# Reading an Interface: A Nanobody Against an Alcohol Dehydrogenase Domain

## The starting design

The target is an alcohol dehydrogenase catalytic domain-containing protein from unclassified Microbacterium, and the stretch used here may be only one domain of it. The binder is a nanobody, a single antibody domain that reaches its target mainly through three loops, CDR1, CDR2 and CDR3. Structures and outcomes alike are computed: everything below is a model's prediction, and no experiment has tested any of it. Residues are numbered sequentially along each chain, not by an antibody scheme.

Target sequence: MARAIVYTEFGSPDVLHLIEVPDPIALNGEAVVRIEAAGVNPIDAKLRSAKRPSPPITEPRGVGFDGAGVIESLGDDVEAFAVGDRVAIRDTVGTYASLLAVPVEMLVALP

Starting binder sequence: DVQLQASGGGSVQAGGSLRLSCVASQNIDDLYSVGWYRQVPGSQRERVALIVGGRILYAGSVEGRFTISRDNAKNSIYLQMNNLKPEDSAVYYCRARGILYYWGQGTQVTVSS

The predicted pose of the binder on its target:
């Protein structure tokens, strides 16, 4: 089971809680990243608190807009990356998680 | 629990067009990605088009011919498919993804030469 920090209502940081989710699976053109670091951005708090306009919450909502980690698995037709590569994740949400499946276009190789 | 219902599949001659629709049972504006996959028997589901992180990603084989769009007020995701080829024949699935994954039931697209 993977773990993710989520909120199900707008509010202060007290609304954040940890849930267990099924381990993500990389489909064609995707990678599963074992996340080692996630960025803290002011936008995270503004969205959680509804200080920025946000859609209604209808299912658990993730936190984090960037992160970094190691590729744990790959879907079919991924040529640019290999398992064990260090990567940064961009342009996605939910990086406050142990594992995240992302399209490889959202990944940047790290030295 | 988000439920997705895909529709709009059918049979068409090569060069023709189809428009697929996917309606969600509830608001999906806050999900990380929405999009379309397709599958032929015996193969893994192949990515067709995704809206993710403010970007739109297309499979190379459909770029320039297919257009993904969404209507948040109607909880709907669309795939406009133009200049269809026999190779585009497949069951098409919509997917919405947040922390959890939600799949629609497939809709068959058959393109005859």
């Amino acid at each position: 089971m993977a773990r993710a920090i989520v909120y199900t209502e707008f509010g202060s940081p007290d609304v954040l809680h940890l849930i267990e989710v099924p381990d993500p699976i990389a489909l064609n053109g995707e990678a599963v990243v074992r996340i080692e670091a996630a960025g803290v951005n002011p936008i995270d708090a503004k969205l959680r608190s509804a200080k920025r306009p946000s859609p209604p919450i209808t299912e658990p909502r993730g936190v984090g807009f960037d992160g970094a980690g190691v590729i744990e698995s790959l879907g079919d037709d991924v040529e640019a990356f290999a398992v064990g590569d260090r990567v940064a994740i961009r342009d996605t949400v939910g990086t406050y998680a142990s594992l995240l499946a992302v399209p490889v276009e959202m990944l940047v190789a790290l030295p | 629990d988000v439920q997705l219902q895909a529709s709009g599949g059918g049979s068409v001659q090569a060069g023709g067009s189809l428009r697929l629709s996917c309606v969600a049972s509830q608001n999906i504006d806050d999900l990380y990605s929405v999009g379309w996959y397709r599958q032929v028997p015996g193969s893994q589901r192949e990515r067709v088009a995704l809206i993710v992180g403010g970007r739109i990603l297309y499979a190379g084989s459909v770029e320039g011919r297919f257009t993904i769009s969404r209507d948040n007020a109607k909880n709907s995701i669309y795939l406009q498919m133009n200049n269809l080829k026999p190779e585009d024949s497949a069951v098409y699935y919509c997917r919405a993804r947040g922390i959890l994954y939600y799949w629609g039931q497939g809709t068959q697209v058959t393109v005859s030469s």

In the starting model, the binder's CDR1 lies along a target loop running from P55 to G62. There D29 and D30 rest against P55, D30 also forms a salt bridge with R61 while sitting close to the like-charged E59, and Y32 reaches the backbone of G62. CDR2 faces the target's D91, P103, E105 and M106: R55 pairs with D91, V52 touches M106, and L57 covers P103 and E105. In CDR3, I99 and L100 meet a greasy patch that includes A4, V6 and V21, R95 pairs with E30, and R97 bonds to the backbone of A101. Framework residues Y37 and W103 sit on L27.

Each round changes one or two residues of the current lead, which is replaced only when a new design is predicted to bind better.

## Round 1: Y32F and G53D

Y32F removes the hydroxyl from a CDR1 tyrosine, and G53D puts an acidic side chain on a CDR2 glycine. For this pair, the model expects binding to hold, so the starting design remains the current lead.

Y32 bonds to the backbone of the target's G62 and touches G62, V93 and G94. F32 cannot make that bond, and settles against T92 and V93 instead. G53 lies at the edge of contact with the target's D91, and D53 makes no lasting contact. The aromatic ring that both residues share may be what keeps position 32 serviceable, although the pair cannot show what either substitution does alone.

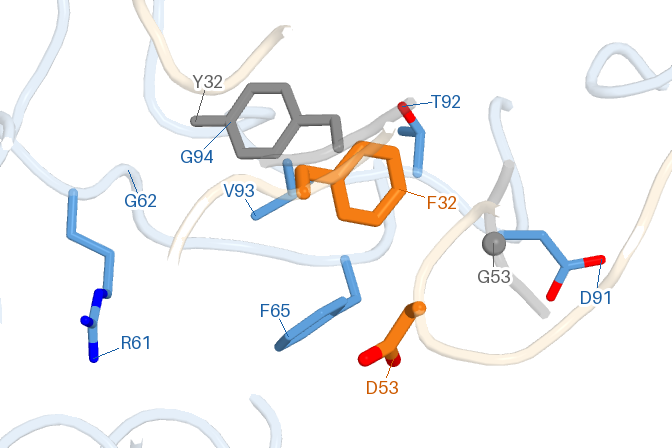
Close-up of Y32F and G53D near target residues G62, D91, T92 and V93, with the old side chains in gray, the new ones in orange and the target's residues in blue. Here and below, any dashes link polar atoms that lie close in one sampled model; the discussion ignores those that don't recur across predictions.

## Round 2: I99V and L100D

Both substitutions fall in CDR3. I99V trims a greasy side chain slightly, while L100D exchanges a greasy one for an acid. If I99V and L100D are applied to the binder, predicted binding will go down, and the lead is unchanged.

I99 touches the target's A4, V6, V21 and G62; V99 keeps V21 and adds P60. L100 rests on V21, but D100 has no lasting contact. A charged side chain is poorly suited to a greasy surface, which probably counts against L100D, though the two changes are not separated here.

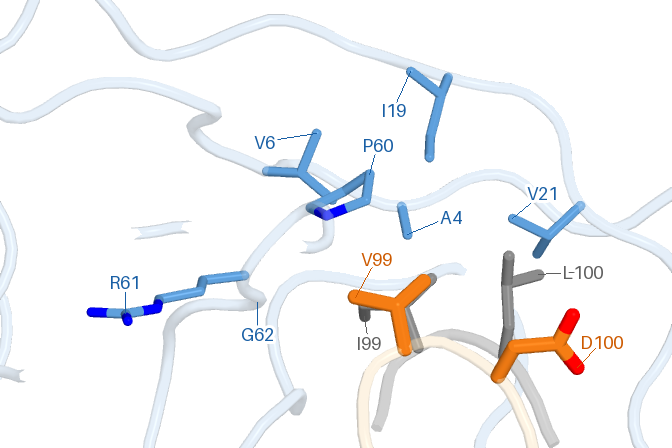
Close-up of I99V and L100D near target residues A4, V6, V21 and P60.

## Round 3: D30S

D30S replaces a CDR1 acid with a small, neutral, polar residue. In summary, D30S moves predicted binding to the target upward, and the design carrying it becomes the current lead.

D30 has mixed surroundings on the target: a salt bridge with R61 and contact with P55, but also the like charge of E59 close by. S30 gives up the salt bridge and P55 and keeps only its contact with R61. Relief from the repulsion near E59 may outweigh the lost attraction. It is a useful reminder that a salt bridge does not guarantee a favorable position.

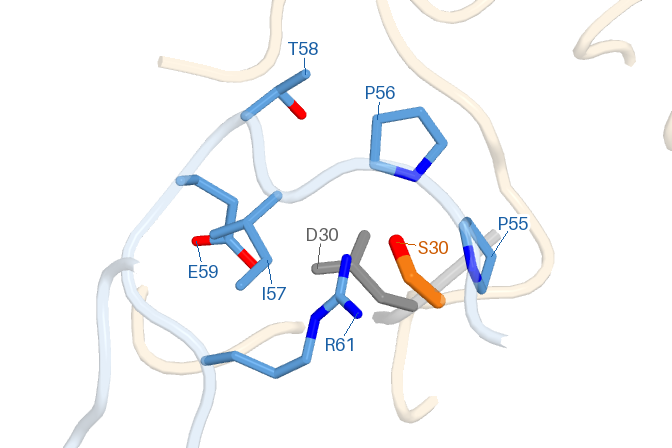
Close-up of D30S near target residues P55, E59 and R61.

## Round 4: L50F and R95S

L50F enlarges a greasy CDR2 residue, and R95S cuts a long, positively charged CDR3 side chain down to a short neutral one. In silico, this pair should lower affinity for the target, so the D30S design stays in the lead.

R95 lies along the target's L27 and forms a salt bridge with E30. S95 does neither. The neighboring binder residue R97 takes up a salt bridge with E30 in the new model, but Y37 loses its bond to the same residue. L50 only grazes P103, and F50 loses even that. The missing charge pairing at position 95 is a likely contributor, but L50F may also matter.

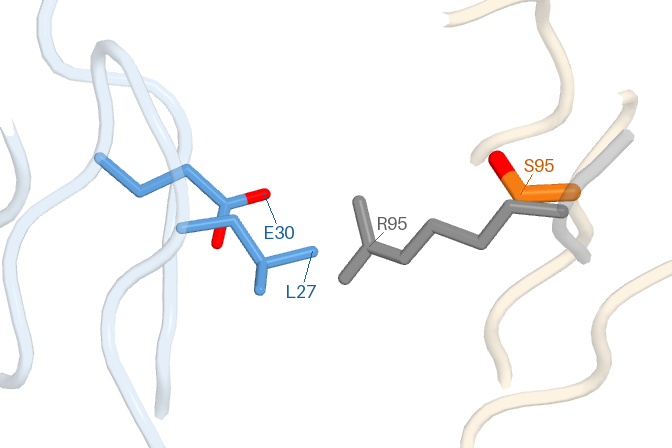
Close-up of R95S near target residues L27 and E30.

## Round 5: S30Q and R55L

S30Q lengthens the polar side chain at the position changed in round 3, and R55L swaps a CDR2 arginine for a neutral, greasy leucine. The two substitutions together are predicted to reduce affinity for the target. The lead does not change.

Q30 gains contacts, with hydrogen bonds to the target's T58 and R61 and a touch on P55. R55, however, holds a salt bridge with D91, a bond to the backbone of E105 and contact with M106, of which L55 keeps only a light brush with M106. Leucine cannot pair with an acid, so the loss at position 55 plausibly outweighs the gains at position 30. The pairing leaves S30Q itself unjudged.

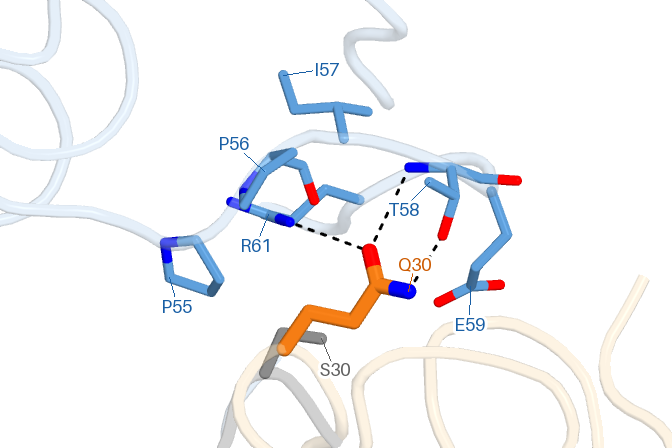
Close-up of S30Q near target residues P55, T58 and R61.

## Round 6: Y32W

Y32W exchanges one CDR1 aromatic for a larger one. For Y32W, the model expects binding to hold, and the current lead is kept.

Y32 bonds to the backbone of the target's G62 and touches V93 and G94. W32 turns to other partners, bonding to the backbone of D91 and resting on T92 and V93. One set of contacts replaces another, and both residues offer an aromatic ring to V93, which may be why little changes overall.

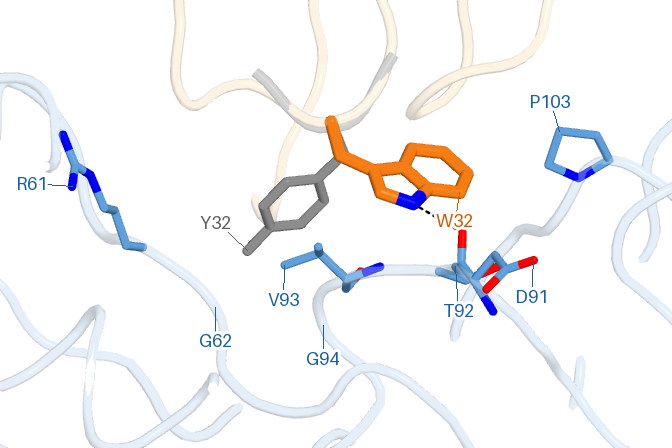
Close-up of Y32W near target residues G62, D91, T92 and V93.

## Round 7: Y32F and L50M

Y32F returns, now beside L50M, which swaps one greasy CDR2 side chain for a more flexible one. If both are applied to the binder, predicted binding will go down, so the lead stands.

F32 again loses the bond to the backbone of the target's G62 and rests on T92 and V93. M50 makes firmer contact with P103 than L50 does. Elsewhere, R95 loses its contact with L27. The contacts do not clearly explain the drop, and the pair does not reveal which substitution is responsible.

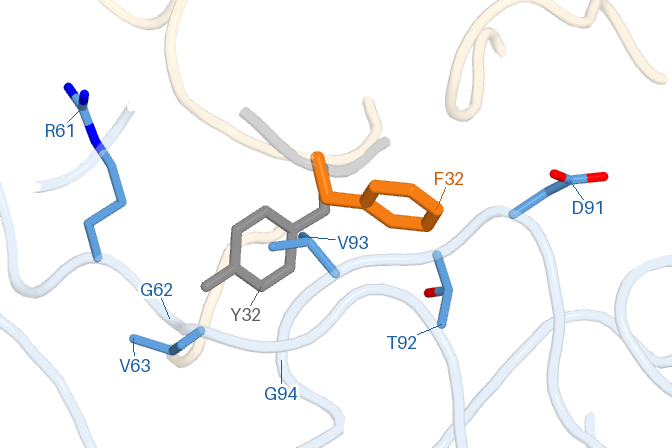
Close-up of Y32F near target residues G62, T92 and V93.

## Round 8: N27K and L50E

N27K gives CDR1 a long, positively charged side chain, and L50E puts an acid in CDR2. In summary, N27K with L50E moves predicted binding to the target downward, and the lead is retained.

N27 rests on the target's P55, while K27 has no lasting contact. L50 grazes P103, and E50 instead sits near E30, another acid. Repulsion between those like charges is a reasonable suspect, with the lost contact at position 27 as a second possibility.

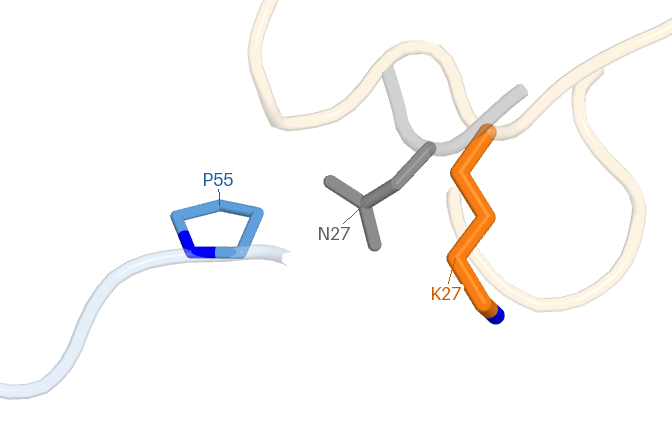
Close-up of N27K near target residue P55.

## Round 9: I99V

I99V, seen earlier beside L100D, is now tried alone in the center of CDR3. In silico, I99V should not alter affinity for the target, and the lead remains as it was.

I99 touches the target's V6 and G62; V99 keeps V6 and exchanges G62 for R61. Both side chains are greasy and branched, so the slightly smaller one probably serves about as well. This result also directs more suspicion for round 2 toward L100D, although the lead has changed since then.

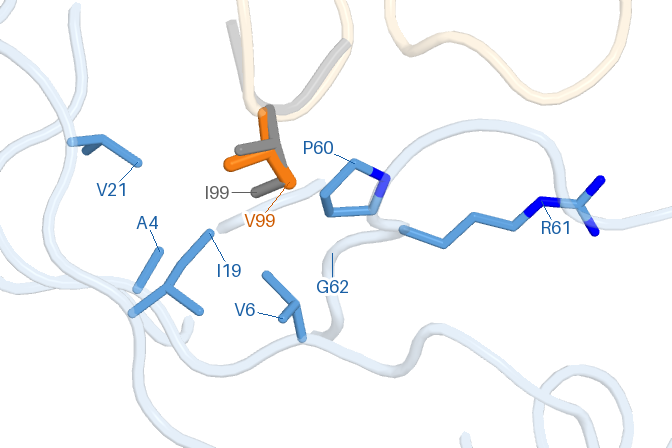
Close-up of I99V near target residues V6, R61 and G62.

## Round 10: S30D and V52Q

S30D restores the original CDR1 acid, and V52Q replaces a greasy CDR2 residue with a longer polar one. The pair is predicted to be neutral with respect to affinity for the target. The lead, with S30, carries on.

D30 regains its salt bridge with the target's R61, its contact with P55 and bonds to T58. Q52 keeps V52's contact with M106 and adds bonds to T92 and the backbone of D91. Despite the longer list of contacts, no net gain is predicted. A cost at position 30 may be canceling a benefit at position 52, but this round cannot show it.

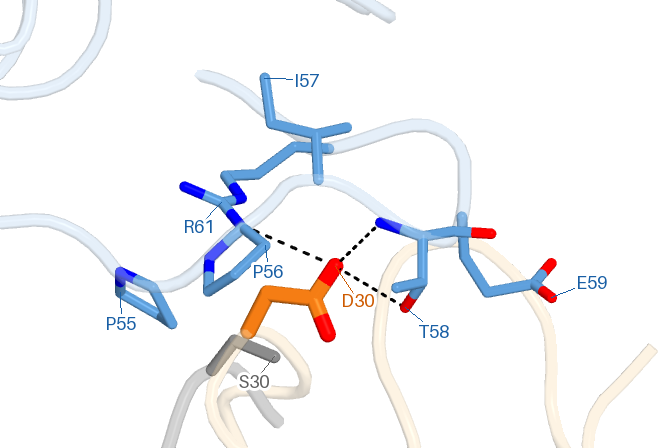
Close-up of S30D near target residues P55, T58, E59 and R61.

## Round 11: Y32R and G53A

Y32R replaces the CDR1 aromatic with a flexible, positively charged chain, and G53A adds a single methyl group in CDR2. For this pair, the model expects binding to fall, and the current lead holds its place.

R32 still touches the target's V93 and bonds to its backbone, but it loses G62 and G94 and finds no acidic partner. A53 grazes D91 much as G53 does. Losing the aromatic ring is the more likely problem, since phenylalanine and tryptophan have each held level here in at least one design.

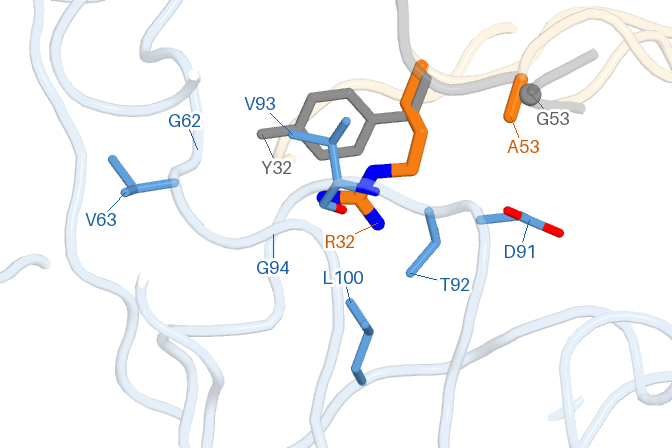
Close-up of Y32R and G53A near target residues G62, D91, V93 and G94.

## Round 12: L50T and I99S

Both substitutions make a greasy residue smaller and more polar, L50T in CDR2 and I99S in CDR3. If they are applied to the binder, predicted binding will go down by a large margin. The lead is untouched.

T50 loses L50's slight contact with the target's P103. S99 leaves V6 and G62 and turns to E59 and P60, where it forms hydrogen bonds. Serine offers little greasy surface to V6, so the bonds probably do not repay what is lost. I99V alone held level, which suggests that position 99 needs greasy character more than exact size, though L50T may share the blame.

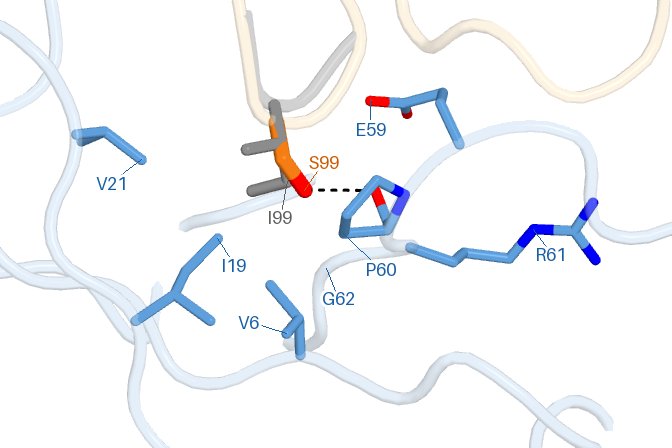
Close-up of I99S near target residues V6, E59, P60 and G62.

## Round 13: V52Y and L57F

Two greasy CDR2 residues become aromatic: V52Y adds a large ring with a hydroxyl, and L57F a plain ring. In summary, V52Y with L57F moves predicted binding to the target upward, and this design is the new current lead.

V52 touches only the target's M106. Y52 keeps that contact, adds T92 and P103, and forms a hydrogen bond with T92. F57 trades L57's contact with P103 for M106 while keeping E105. The broader reach of Y52 is an attractive explanation, but the two substitutions arrive together and share the credit.

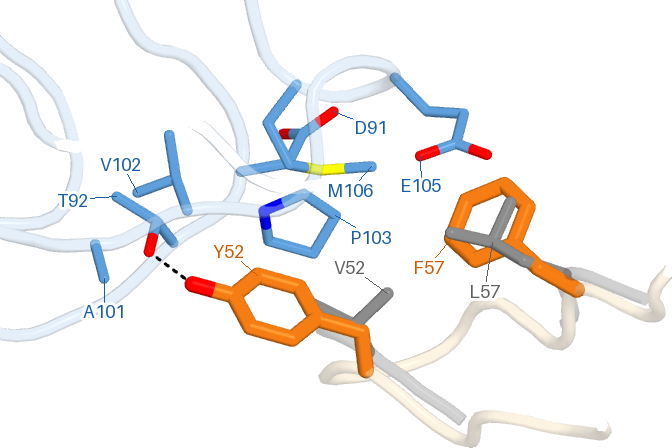
Close-up of V52Y and L57F near target residues T92, P103, E105 and M106.

## Round 14: D29W and Y102R

D29W places a large aromatic in CDR1, and Y102R places a positive charge in CDR3. In silico, the pair should lower affinity for the target, so the round 13 design still leads.

D29 rests on the target's P55, yet W29 keeps no lasting contact. R102 replaces Y102's hydrogen bond to E59 with a salt bridge to the same residue. Meanwhile, the binder's Y32 loses its contacts with D91 and T92. The new salt bridge evidently does not make up for the other losses in the model, and the round does not separate the two substitutions.

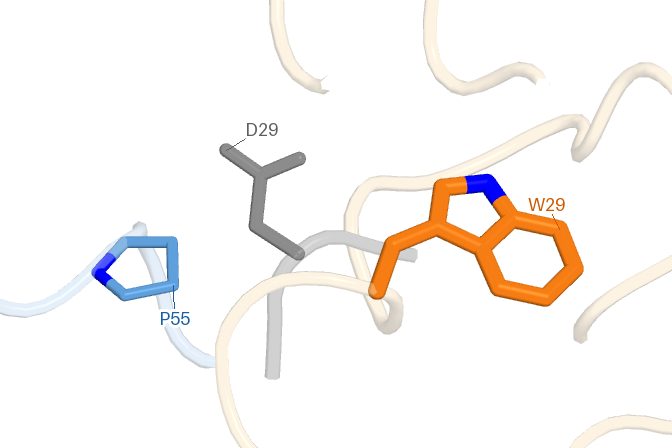
Close-up of D29W near target residue P55.

## Round 15: Y52M

Y52M removes the aromatic ring and hydroxyl gained in CDR2 two rounds earlier, leaving a flexible greasy chain. The Y52M substitution is predicted to reduce affinity for the target greatly, and Y52 stays in the lead.

M52 still touches the target's T92, P103 and M106, as Y52 does, but the hydrogen bond to T92 is gone. Because the neighbors are the same, the loss probably reflects that bond, the ring, or both. This single substitution strengthens the case that Y52 contributes much of the gain in round 13.

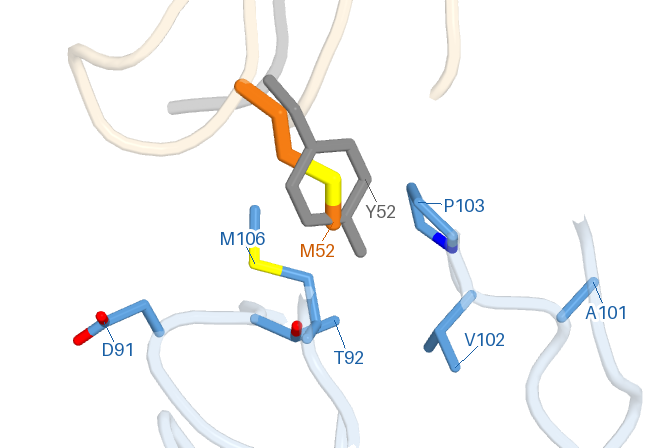
Close-up of Y52M near target residues T92, P103 and M106.

## Round 16: F57Y and R97Y

F57Y adds a hydroxyl to the CDR2 ring, and R97Y replaces a charged CDR3 side chain with an aromatic one. For this pair, the model expects binding to fall, and the lead is kept.

Y57 has the same neighbors as F57, E105 and M106 on the target. R97 bonds to the backbone of A101, whereas Y97 only skims E30, A101 and P103. The lost bond at position 97 is the clearer suspect, but a cost from F57Y cannot be excluded.

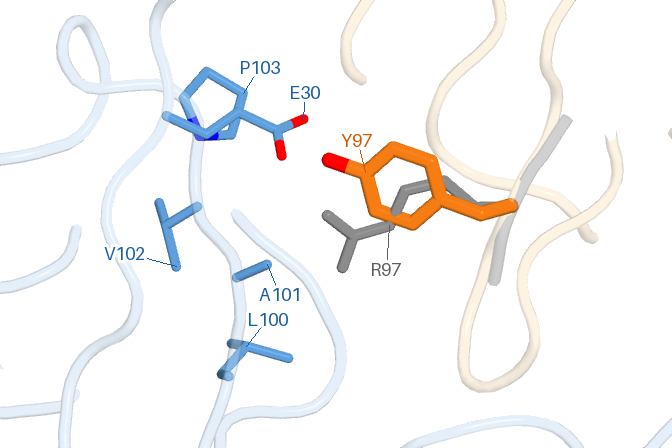
Close-up of R97Y near target residues E30, A101 and P103.

## Round 17: D29T and Y101F

D29T makes a CDR1 acid neutral, and Y101F strips the hydroxyl from a CDR3 tyrosine. If both are applied to the binder, predicted binding will stay flat, and the lead does not move.

T29 rests on the target's P55 just as D29 does, so the charge at position 29 seems to matter little. Y101 has only marginal contact with P24 and A101, and F101 has none that lasts.

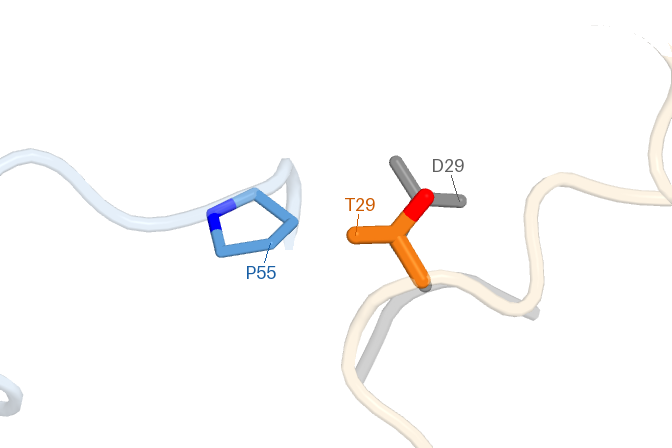
Close-up of D29T near target residue P55.

## Round 18: D29Y and I99V

D29Y brings an aromatic with a hydroxyl to CDR1, and I99V makes the familiar small trim in CDR3. In summary, D29Y with I99V moves predicted binding to the target upward, and the pair enters the current lead.

D29 touches only the target's P55, while Y29 spreads over S54, P55 and R61. V99 keeps V6, gives up A4 and G62, and gains P60 and R61. I99V alone was neutral in an earlier lead, so the larger contact surface of Y29 probably matters more, though D29Y is never tested by itself. W29 in round 14 shows that an aromatic ring here does not ensure contact.

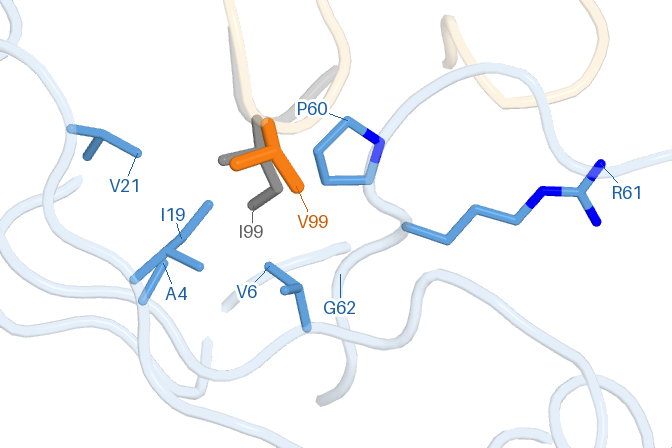
Close-up of I99V near target residues A4, V6, P60, R61 and G62.

## Round 19: S30N

S30N swaps one small, neutral, polar CDR1 residue for a slightly larger one. In silico, S30N should lower affinity for the target, so S30 remains.

S30 rests on the target's R61. N30 does the same and adds a hydrogen bond to it. The contacts therefore do not explain the drop, and counting bonds would point the wrong way.

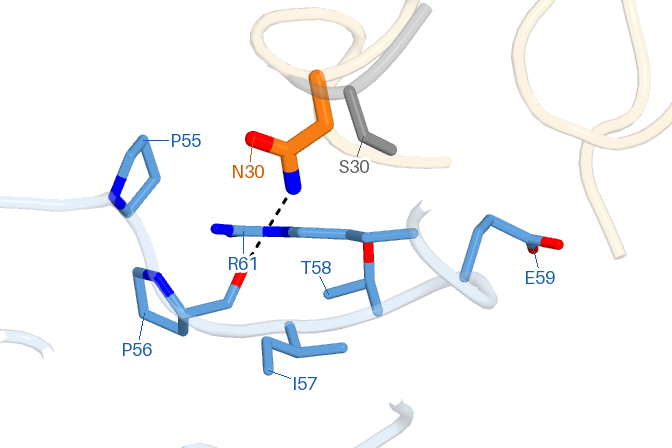
Close-up of S30N near target residues P55, T58, E59 and R61.

## The final design

The overall best is the lead set in round 18. It differs from the starting design by D29Y, D30S, V52Y, L57F and I99V, and is predicted to bind far better.

Final binder sequence: DVQLQASGGGSVQAGGSLRLSCVASQNIYSLYSVGWYRQVPGSQRERVALIYGGRIFYAGSVEGRFTISRDNAKNSIYLQMNNLKPEDSAVYYCRARGVLYYWGQGTQVTVSS

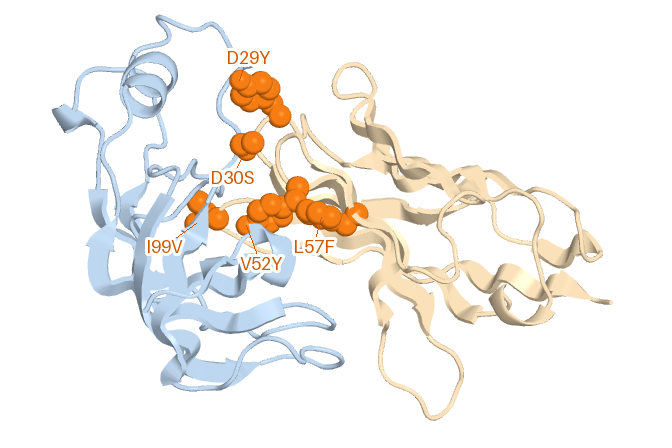
The whole final complex, with the target in pale blue, the binder in pale orange, and the side chains that differ from the start as orange spheres.

## What this target wants from a binder

The predictions favor an aromatic residue with a hydroxyl at binder position 52, where tyrosine meets the target's T92, P103 and M106. This is the best-supported lesson, because methionine alone at that position costs a great deal. Phenylalanine at 57 and tyrosine at 29 belong to improved designs, but each arrived with a partner, so their own shares are uncertain.

At position 30, next to both E59 and R61, they favor serine. Aspartate and asparagine each compare poorly with it when changed alone, while aspartate's return beside V52Q is neutral. Position 32 appears to want an aromatic ring: tryptophan holds level, phenylalanine gives mixed results in pairs, and arginine comes with a loss.

In CDR3, position 99 favors a branched, greasy side chain facing V6, with isoleucine and valine nearly interchangeable. Leucine at 100 suits V21. Arginines at 95, 97 and 55 look worth keeping for E30, the backbone of A101 and D91, although each was replaced only alongside another change. Every replacement of L50 also came with a loss, always in company, so leaving it alone is the cautious choice.

What the predictions advise against is acid near E30 or on the greasy patch, small polar residues facing V6, and the assumption that more hydrogen bonds or salt bridges must mean tighter binding.